Tuning a minibinder against a Corynebacterium aldose epimerase

The surface this minibinder covers on a Corynebacterium aldose epimerase is a stretch of beta strands, bordered by loops and the C-terminal tail. Leucines and isoleucines make its middle greasy, while charged side chains lie around the edge.

The target sequence: MTIPEARLRCGDTEAVICASGASIRSLRRAGRPLLREFSGEHPPEAANAVLAPWPNRVDGAAFEFRGRPHRLRVTEPERGHALHGFTLGTVFTLLTDRERARLRAVLGPEEGWPWRIELTVVYEALPEGLRARLSARNLSEVAAPCALGAHPYLDPQGRPLDECTLLFDATHRLPLGPSLIPLGEREPWSEPAIAMRGRGFDDAFVHAPGAHEVLLIHPDGRGVALRSAMPWTQLYTSPQRWLAVEPMTAPPNALNTGCDLGVLGPGEILTAEYSVLEIRNERGYLAA

The starting binder: MRYRLTSKDLDVEVRAFPLPVKDAEGEDSVIYFVFYDNELIELTEDADGKLVEDDEEYTLRPID

Computed backbone of the complex, before any changes:
């Protein structure tokens, strides 16, 4: 069976949405990419996928909720964690027109996860890029924990990461230990403009309340922005020098800490939204 | 961080990203990348110490 996909258009914006992981196979404006592209049936390294019912890691694949222990399947065996929920192994149902794709799946029950979460993802092509809207509804008759995220890898219109500046005004970093689980208190962050040459990340950050943008820009004026109101961002640099900018409603290991974790009564909904937008300045950016 | 951006025709709240730099004389200065209305501009100091882009003058004030 082939993996369903949808082609979206709006003006110069073209996107291909893949039903595997509710992922974005490609996003281009006027032929220039805004996200890392992939060609296989499934997104490699979670490329541009939606993450639910939790983003990032659950320490030791174990958590407690409302006094009950849960043991999830280990999906990161080298560290013993459960990583990025259930969406990466899920082929969503997919409905589309020329500008929108609506994807749906029911997550769970699974090993260690007794709840049923209906996840809906709506992608909309815009003149300036792409909008993603995520909705998670608790279909269970009891309260369920839930958090949402996404794993986009930004592409500043074909320019290499190591020639770019990241504009990133998170307020704090949440330190991660050697196994990539939070370790201690968040620390102030005061570097809002970061030259990416020689820099690497696999780090969690929190933003001030409200909408914010994370931008990756090149001196020639090409760039890309991720707009979100989700309070957390994971930054990750791949060995191939792609930068993932991962918006999240809750930080790593939130199923154990409770930090910003959604708790949904029966029928309740958690929503999240992000957009990927072209940035262009014909003048360039001299300091970038 | 949020700022109040003002000019002749504009008085809005924006996000801006300060980048400490050295100018051509080796003196400390700051470049501001300012994001507003889906556009990112670079504000620099002119010879008189005012923030400018494309010969427009701006004032940028932090919002607490």
């Amino acid at each position: 069976m082939t993996i369903p996909e949808a082609r979206l258009r709006c003006g110069d914006t073209e996107a291909v949405i893949c039903a595997s992981g509710a992922s974005i196979r490609s996003l281009r404006r006027a032929g220039r990419p805004l996200l890392r592209e992939f060609s296989g049936e499934h997104p490699p390294e979670a490329a541009n996928a939606v993450l639910a019912p939790w983003p990032n890691r659950v320490d030791g694949a174990a958590f407690e909720f409302r006094g009950r222990p849960h043991r999830l399947r280990v999906t990161e065996p080298e560290r013993g964690h459960a990583l990025h929920g259930f969406t990466l192994g899920t082929v969503f149902t997919l409905l589309t027109d020329r500008e929108r794709a609506r994807l749906r799946a029911v997550l769970g029950p699974e090993e260690g996860w007794p709840w049923r979460i209906e996840l809906t993802v709506v992608y909309e092509a815009l003149p300036e890029g792409l909008r993603a809207r995520l909705s998670a509804r608790n279909l269970s008759e009891v309260a369920a924990p839930c958090a949402l995220g996404a794993h986009p890898y930004l592409d500043p219109q074909g320019r290499p990461l190591d020639e770019c500046t990241l504009l990133f005004d998170a307020t704090h970093r949440l330190p991660l230990g050697p196994s990539l689980i939070p370790l201690g208190e968040r620390e102030p962050w005061s570097e809002p403009a970061i030259a990416m040459r020689g820099r690497g990340f696999d780090d969690a950050f929190v933003h001030a309340p409200g909408a914010h943008e994370v931008l990756l820009i090149h001196p020639d004026g090409r760039g890309v922005a991720l707009r979100s109101a989700m309070p957390w961002t994971q930054l990750y640099t791949s060995p191939q020098r792609w930068l993932a900018v991962e918006p999240m409603t809750a930080p790593p290991n939130a199923l154990n800490t409770g930090c910003d974790l959604g708790v949904l009564g029966p029928g309740e909904i958690l929503t999240a939204e992000y957009s990927v937008l072209e940035i262009r300045n014909e003048r360039g950016y001299l300091a970038a | 961080m949020r700022y109040r951006l003002t000019s002749k025709d504009l008085d809005v709240e924006v996000r801006a990203f300060p980048l400490p730099v050295k100018d051509a004389e080796g003196e400390d200065s700051v470049i501001y990348f300012v994001f507003y209305d889906n556009e990112l501009i670079e504000l620099t100091e002119d010879a008189d110490g005012k923030l400018v882009e494309d010969d427009e003058e701006y004032t940028l004030r932090p919002i607490d």

The binder has 64 residues, so any higher residue number belongs to the target. At the start, the binder lays F17, F33, F35 and L40 across a patch formed by the target's L167, L215, I217 and I279. On the rim, its R15 pairs with D169, and its E53 and D54 pair with R283.

Each variant is compared with the baseline, the best design up to that point. All structures and outcomes here come from a prediction model rather than measurement, and real binding may differ.

The first mutation, E39R, reverses the charge of a strand residue that has no steady contact with the target. Predicted affinity is essentially unchanged, and the baseline stays. The arginine finds no partner either, which probably explains the indifference.

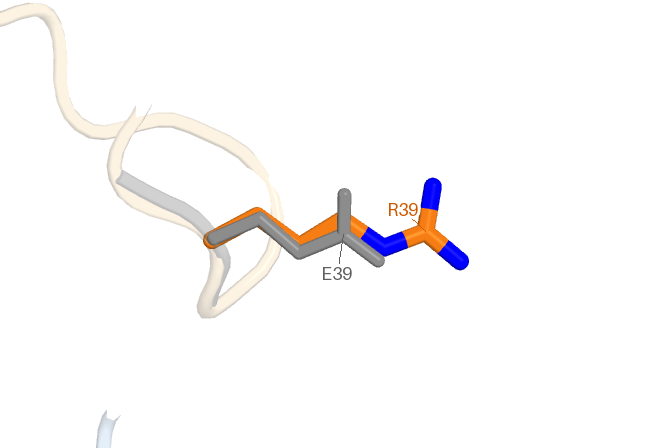
E39R, with no target residue near enough to draw; in the close-ups, old side chains are gray, new ones orange and target residues blue. These views use one predicted model apiece and draw its polar contacts as dashes; a bond that most other predictions lack is treated as absent in the text.

F17Y adds a hydroxyl to a ring that rests against the target's L167, F168, D169, P192 and L215. The modelled interaction gets stronger, and this variant becomes the baseline. Tyrosine keeps all of that packing and adds a hydrogen bond to the backbone of E213. The site seems to suit a ring with a polar tip, which can cover hydrophobic surface and satisfy a backbone group at once.

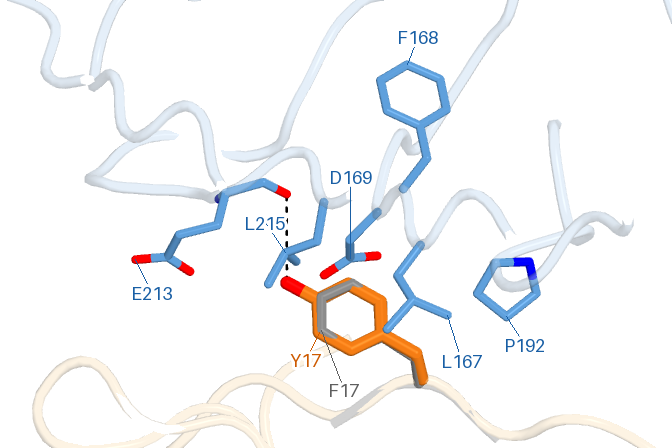
F17Y beside the target's L167, F168, D169, P192, E213 and L215.

In F35G+N38T, one mutation removes a strand phenylalanine lying on E213, L215 and I279, and the other replaces a loop asparagine hydrogen-bonded to R227. The variant ranks lower. G35 makes no steady contact, while T38 touches E128 and forms a backbone hydrogen bond with R280. The binder shifts, and its R15 trades D169 for E213, ending up near the like-charged R227. Losing the ring is a plausible cause, though the pair cannot be separated.

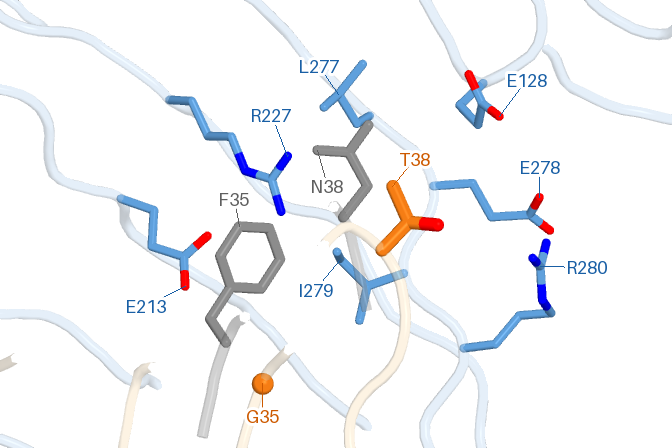
F35G+N38T with target residues including E128, E213, R227, I279 and R280.

E42V+E53L swaps two acids for hydrophobic residues. The binder's E42 lies against Y285 and hydrogen-bonds to the backbone of L286, and E53 forms a salt bridge with R283. Together the mutations are predicted to destabilize the complex. V42 and L53 still touch Y285 and R283, but the hydrogen bond and salt bridge are gone. Nonpolar contact appears to be a poor substitute at one or both of these sites on the target's tail.

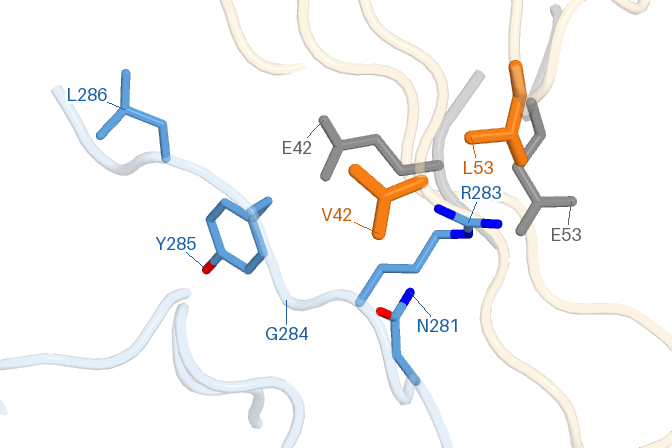
E42V+E53L near the target's N281, R283, Y285 and L286.

L19Q puts an amide in place of a strand leucine that contacts the target's A193. Predicted affinity decreases, so the leucine stays. Glutamine still reaches A193 and also touches A287, but neither alanine side chain can hydrogen-bond to it. A polar group is probably a poor match for such neighbors.

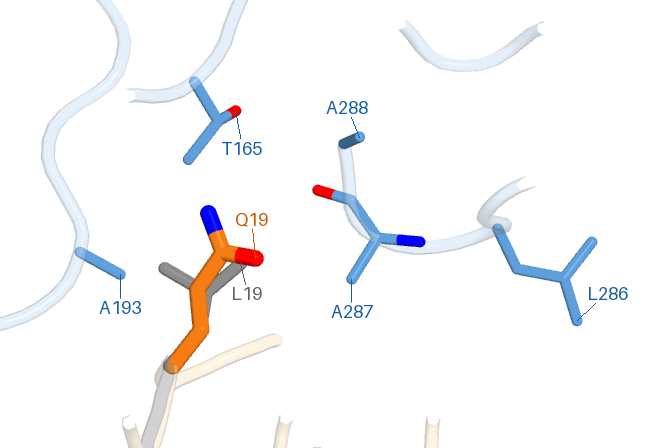
L19Q with the target's T165, A193, L286, A287 and A288.

L40F enlarges a strand residue that sits on L167, L215, I217 and Y285 and makes a backbone hydrogen bond to Y285. The result is a better predicted binder and the new baseline, now carrying F17Y+L40F. The binder settles into a different pose, with F40 against E213, L215, A225 and I279. Its R15 gains hydrogen bonds to the backbone of A208 and P209, Y17 gains one to the E213 side chain, and L19 leaves A193. The benefit may come from this reseating as much as from the larger ring itself.

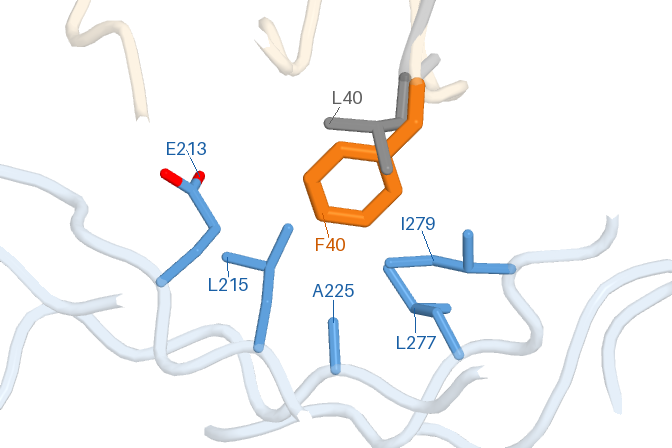
L40F, with the old binder laid onto the new pose, among the target's E213, L215, A225, L277 and I279.

L19I changes only the shape of a side chain that now nestles against T165, L167 and Y285. The modelled interaction gets much weaker. Isoleucine touches the same residues, but elsewhere the binder's P18 loses P192, P20 loses A193 and F33 loses Y285. Branching next to the backbone may disturb how this strand lies on the target. Alongside the glutamine result, this suggests that position 19 needs both leucine's shape and its nonpolar character.

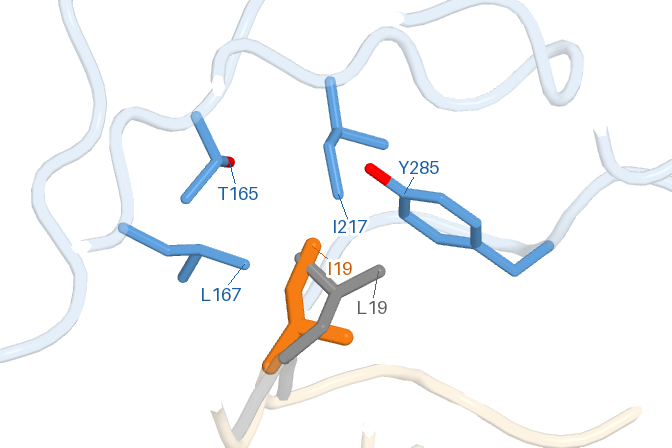
L19I against the target's T165, L167, I217 and Y285.

E39R+E53D revisits the charge reversal and shortens a loop acid. Neither original residue has a steady target contact in the current pose. This variant ranks higher, and both mutations join the baseline. The new side chains make no steady contact either, although the binder's D54 gains a salt bridge with R283, so any effect is probably indirect. E39R made no difference alone, but that was in the earlier pose, and the gain cannot be assigned to either mutation.

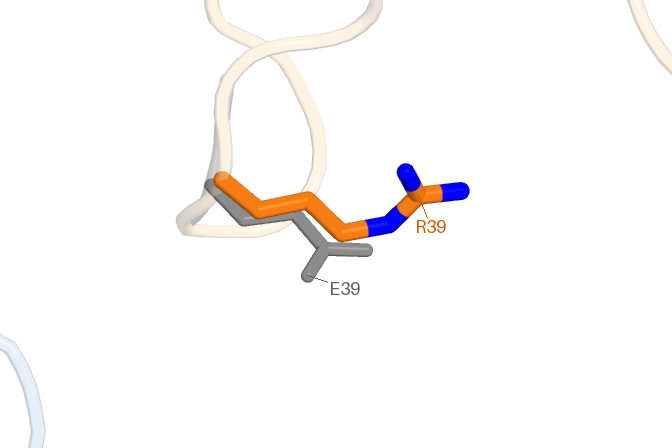
E39R from the E39R+E53D variant, with no target residue close enough to show.

L19V+E42Y shrinks the leucine on T165, L167 and Y285 and replaces a glutamate that now hydrogen-bonds to N281 and Y285. Predicted affinity decreases sharply. The model cannot place the binder with confidence, so there are no new contacts to interpret. Valine branches as isoleucine does, which would fit the earlier result, but the bulky tyrosine could also be responsible.

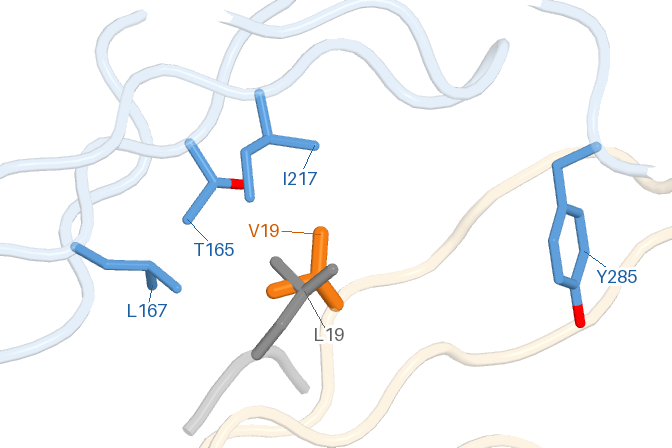
L19V from the L19V+E42Y variant, with the target's T165, L167, I217 and Y285.

R2I alters a residue in the binder's first strand that only grazes A208 and P209. The variant ranks about level with the baseline and is not kept. Isoleucine makes no steady contact, and the arginine's light touch seems to have mattered little.

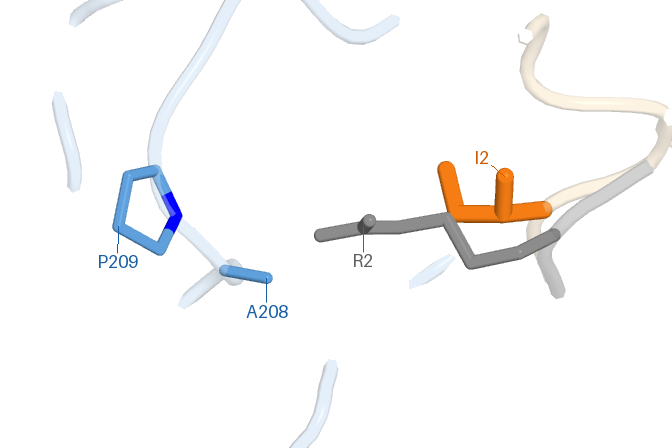
R2I near the target's A208 and P209.

Y17F takes the hydroxyl off the ring that lies on L167, F168, D169, E213 and L215 and hydrogen-bonds to both the backbone and side chain of E213. This is a poorer predicted binder, and tyrosine stays. Phenylalanine keeps the packing but loses the hydrogen bonds. With the swap now tested in both directions and in different poses, there is good reason to infer that the hydroxyl itself helps.

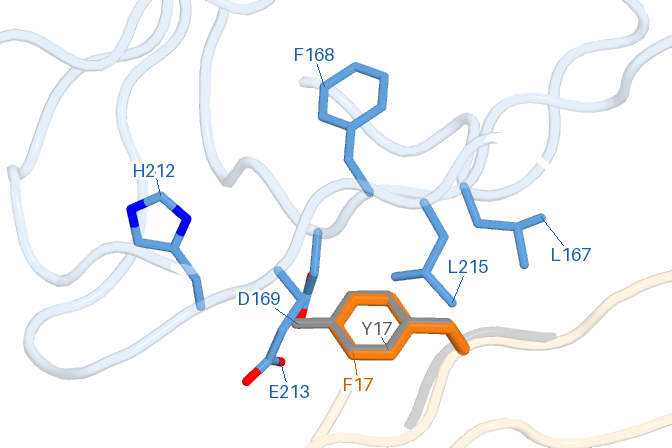
Y17F among the target's L167, F168, D169, H212, E213 and L215.

F35M+N38L replaces the ring now resting on E213, R227 and L277, along with an asparagine that just brushes E128. The pair is predicted to destabilize the complex substantially. M35 contacts L215 and I279, while L38 contacts E128, L277 and I279 and makes a backbone hydrogen bond with R280. The pose moves, pulling the binder's R15 off A208, P209 and H212. As with F35G+N38T, new contacts at position 38 come with a displaced binder, hinting that F35, N38 or both help hold it in register.

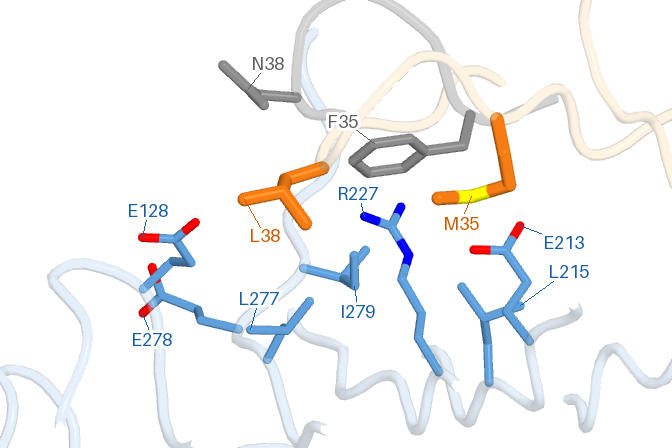
F35M+N38L, with the old binder laid onto the new pose, beside target residues including E128, L215, R227, L277 and I279.

R15E+D54K reverses two charges. The binder's R15 forms a salt bridge with D169, hydrogen-bonds to the backbone of A208, P209 and A211, and leans on H212, while D54 pairs with R283. The variant ranks far lower. E15 now sits against the like-charged D169, and K54 gives up R283 for a salt bridge with E282. Repulsion at D169 is a likely contributor, though the change at 54 may share the blame.

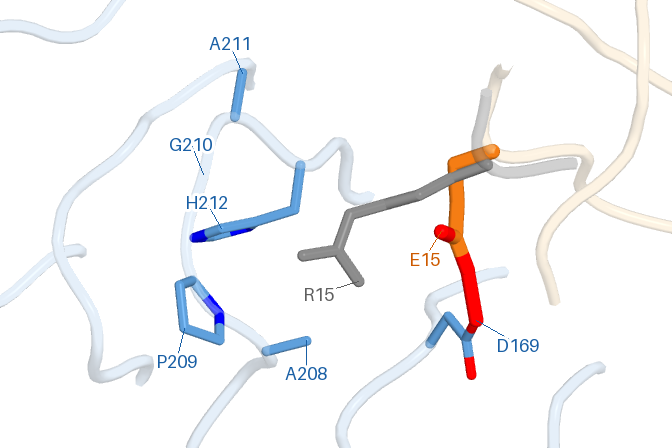
R15E from the R15E+D54K variant, with the target's D169 and the stretch from A208 to H212.

A24P stiffens a binder loop at a point that is only in glancing contact with L286. The modelled interaction is about as strong as before, and the baseline stands. Proline touches L286 just as lightly, so the loop appears to accept it without benefit.

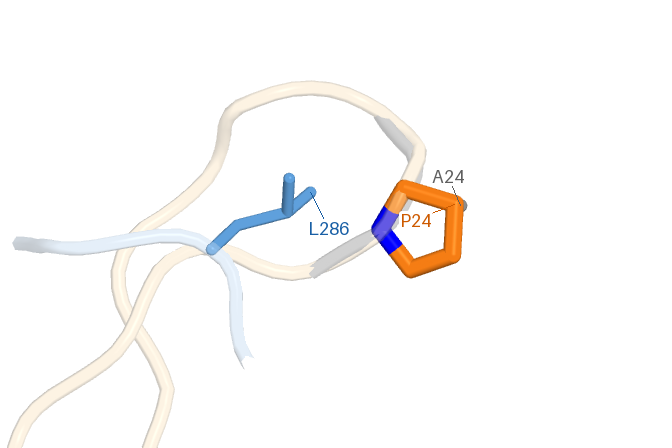
A24P next to the target's L286.

R15L trades the arginine that engages D169, H212 and the backbone of A208, P209 and A211 for an uncharged side chain. Predicted affinity barely moves, and the mutation is not adopted. Leucine retains only the contact with H212. The arginine's polar contacts may be worth less than they look, perhaps because water competes for them at the rim. The trouble with R15E+D54K therefore more likely came from the added acid or from K54 than from simply losing arginine.

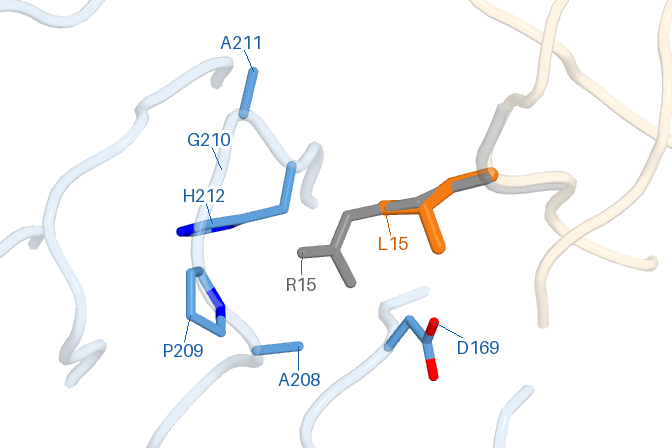
R15L with the target's D169, A208, P209, G210, A211 and H212.

The best design overall carries F17Y+E39R+L40F+E53D. It ranks far higher than the starting binder, and its interface is predicted with confidence.

The final sequence: MRYRLTSKDLDVEVRAYPLPVKDAEGEDSVIYFVFYDNRFIELTEDADGKLVDDDEEYTLRPID

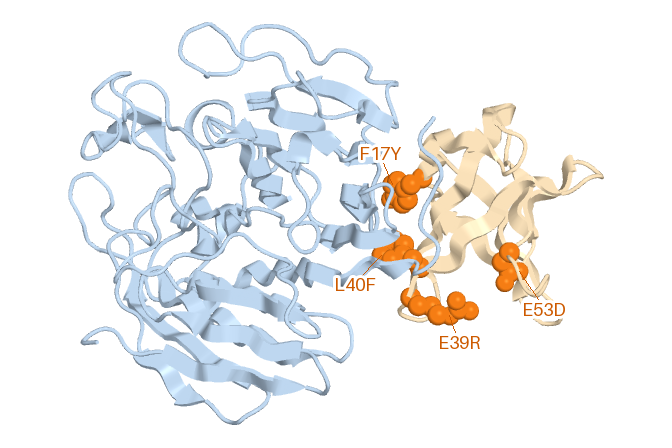
The whole final complex, with the target pale blue, the binder pale orange and side chains that differ from the start as orange spheres.

For this target, the predictions favor aromatic cover over the patch formed by L167, L215, I217 and I279. On the binder, that means tyrosine at 17, where its hydroxyl can reach E213, and phenylalanine at 40, supported by F33, which was never varied. Position 19 does best as leucine against T165, L167 and Y285. Keeping F35 with N38 is favored too, though they were only changed together.

Around the edge, the predictions lean toward E42 for hydrogen bonds to N281 and Y285, and D54 opposite R283, again on evidence from paired mutations. R39 and D53 help as a pair without steady contacts of their own. Position 15 accepts arginine or leucine, and positions 2 and 24 tolerate the swaps tried. The changes to avoid are a polar or beta-branched residue at 19, loss of the hydroxyl at 17 and, less certainly, loss of the ring at 35, an acid facing D169 or hydrophobic replacements for the acids along the target's tail.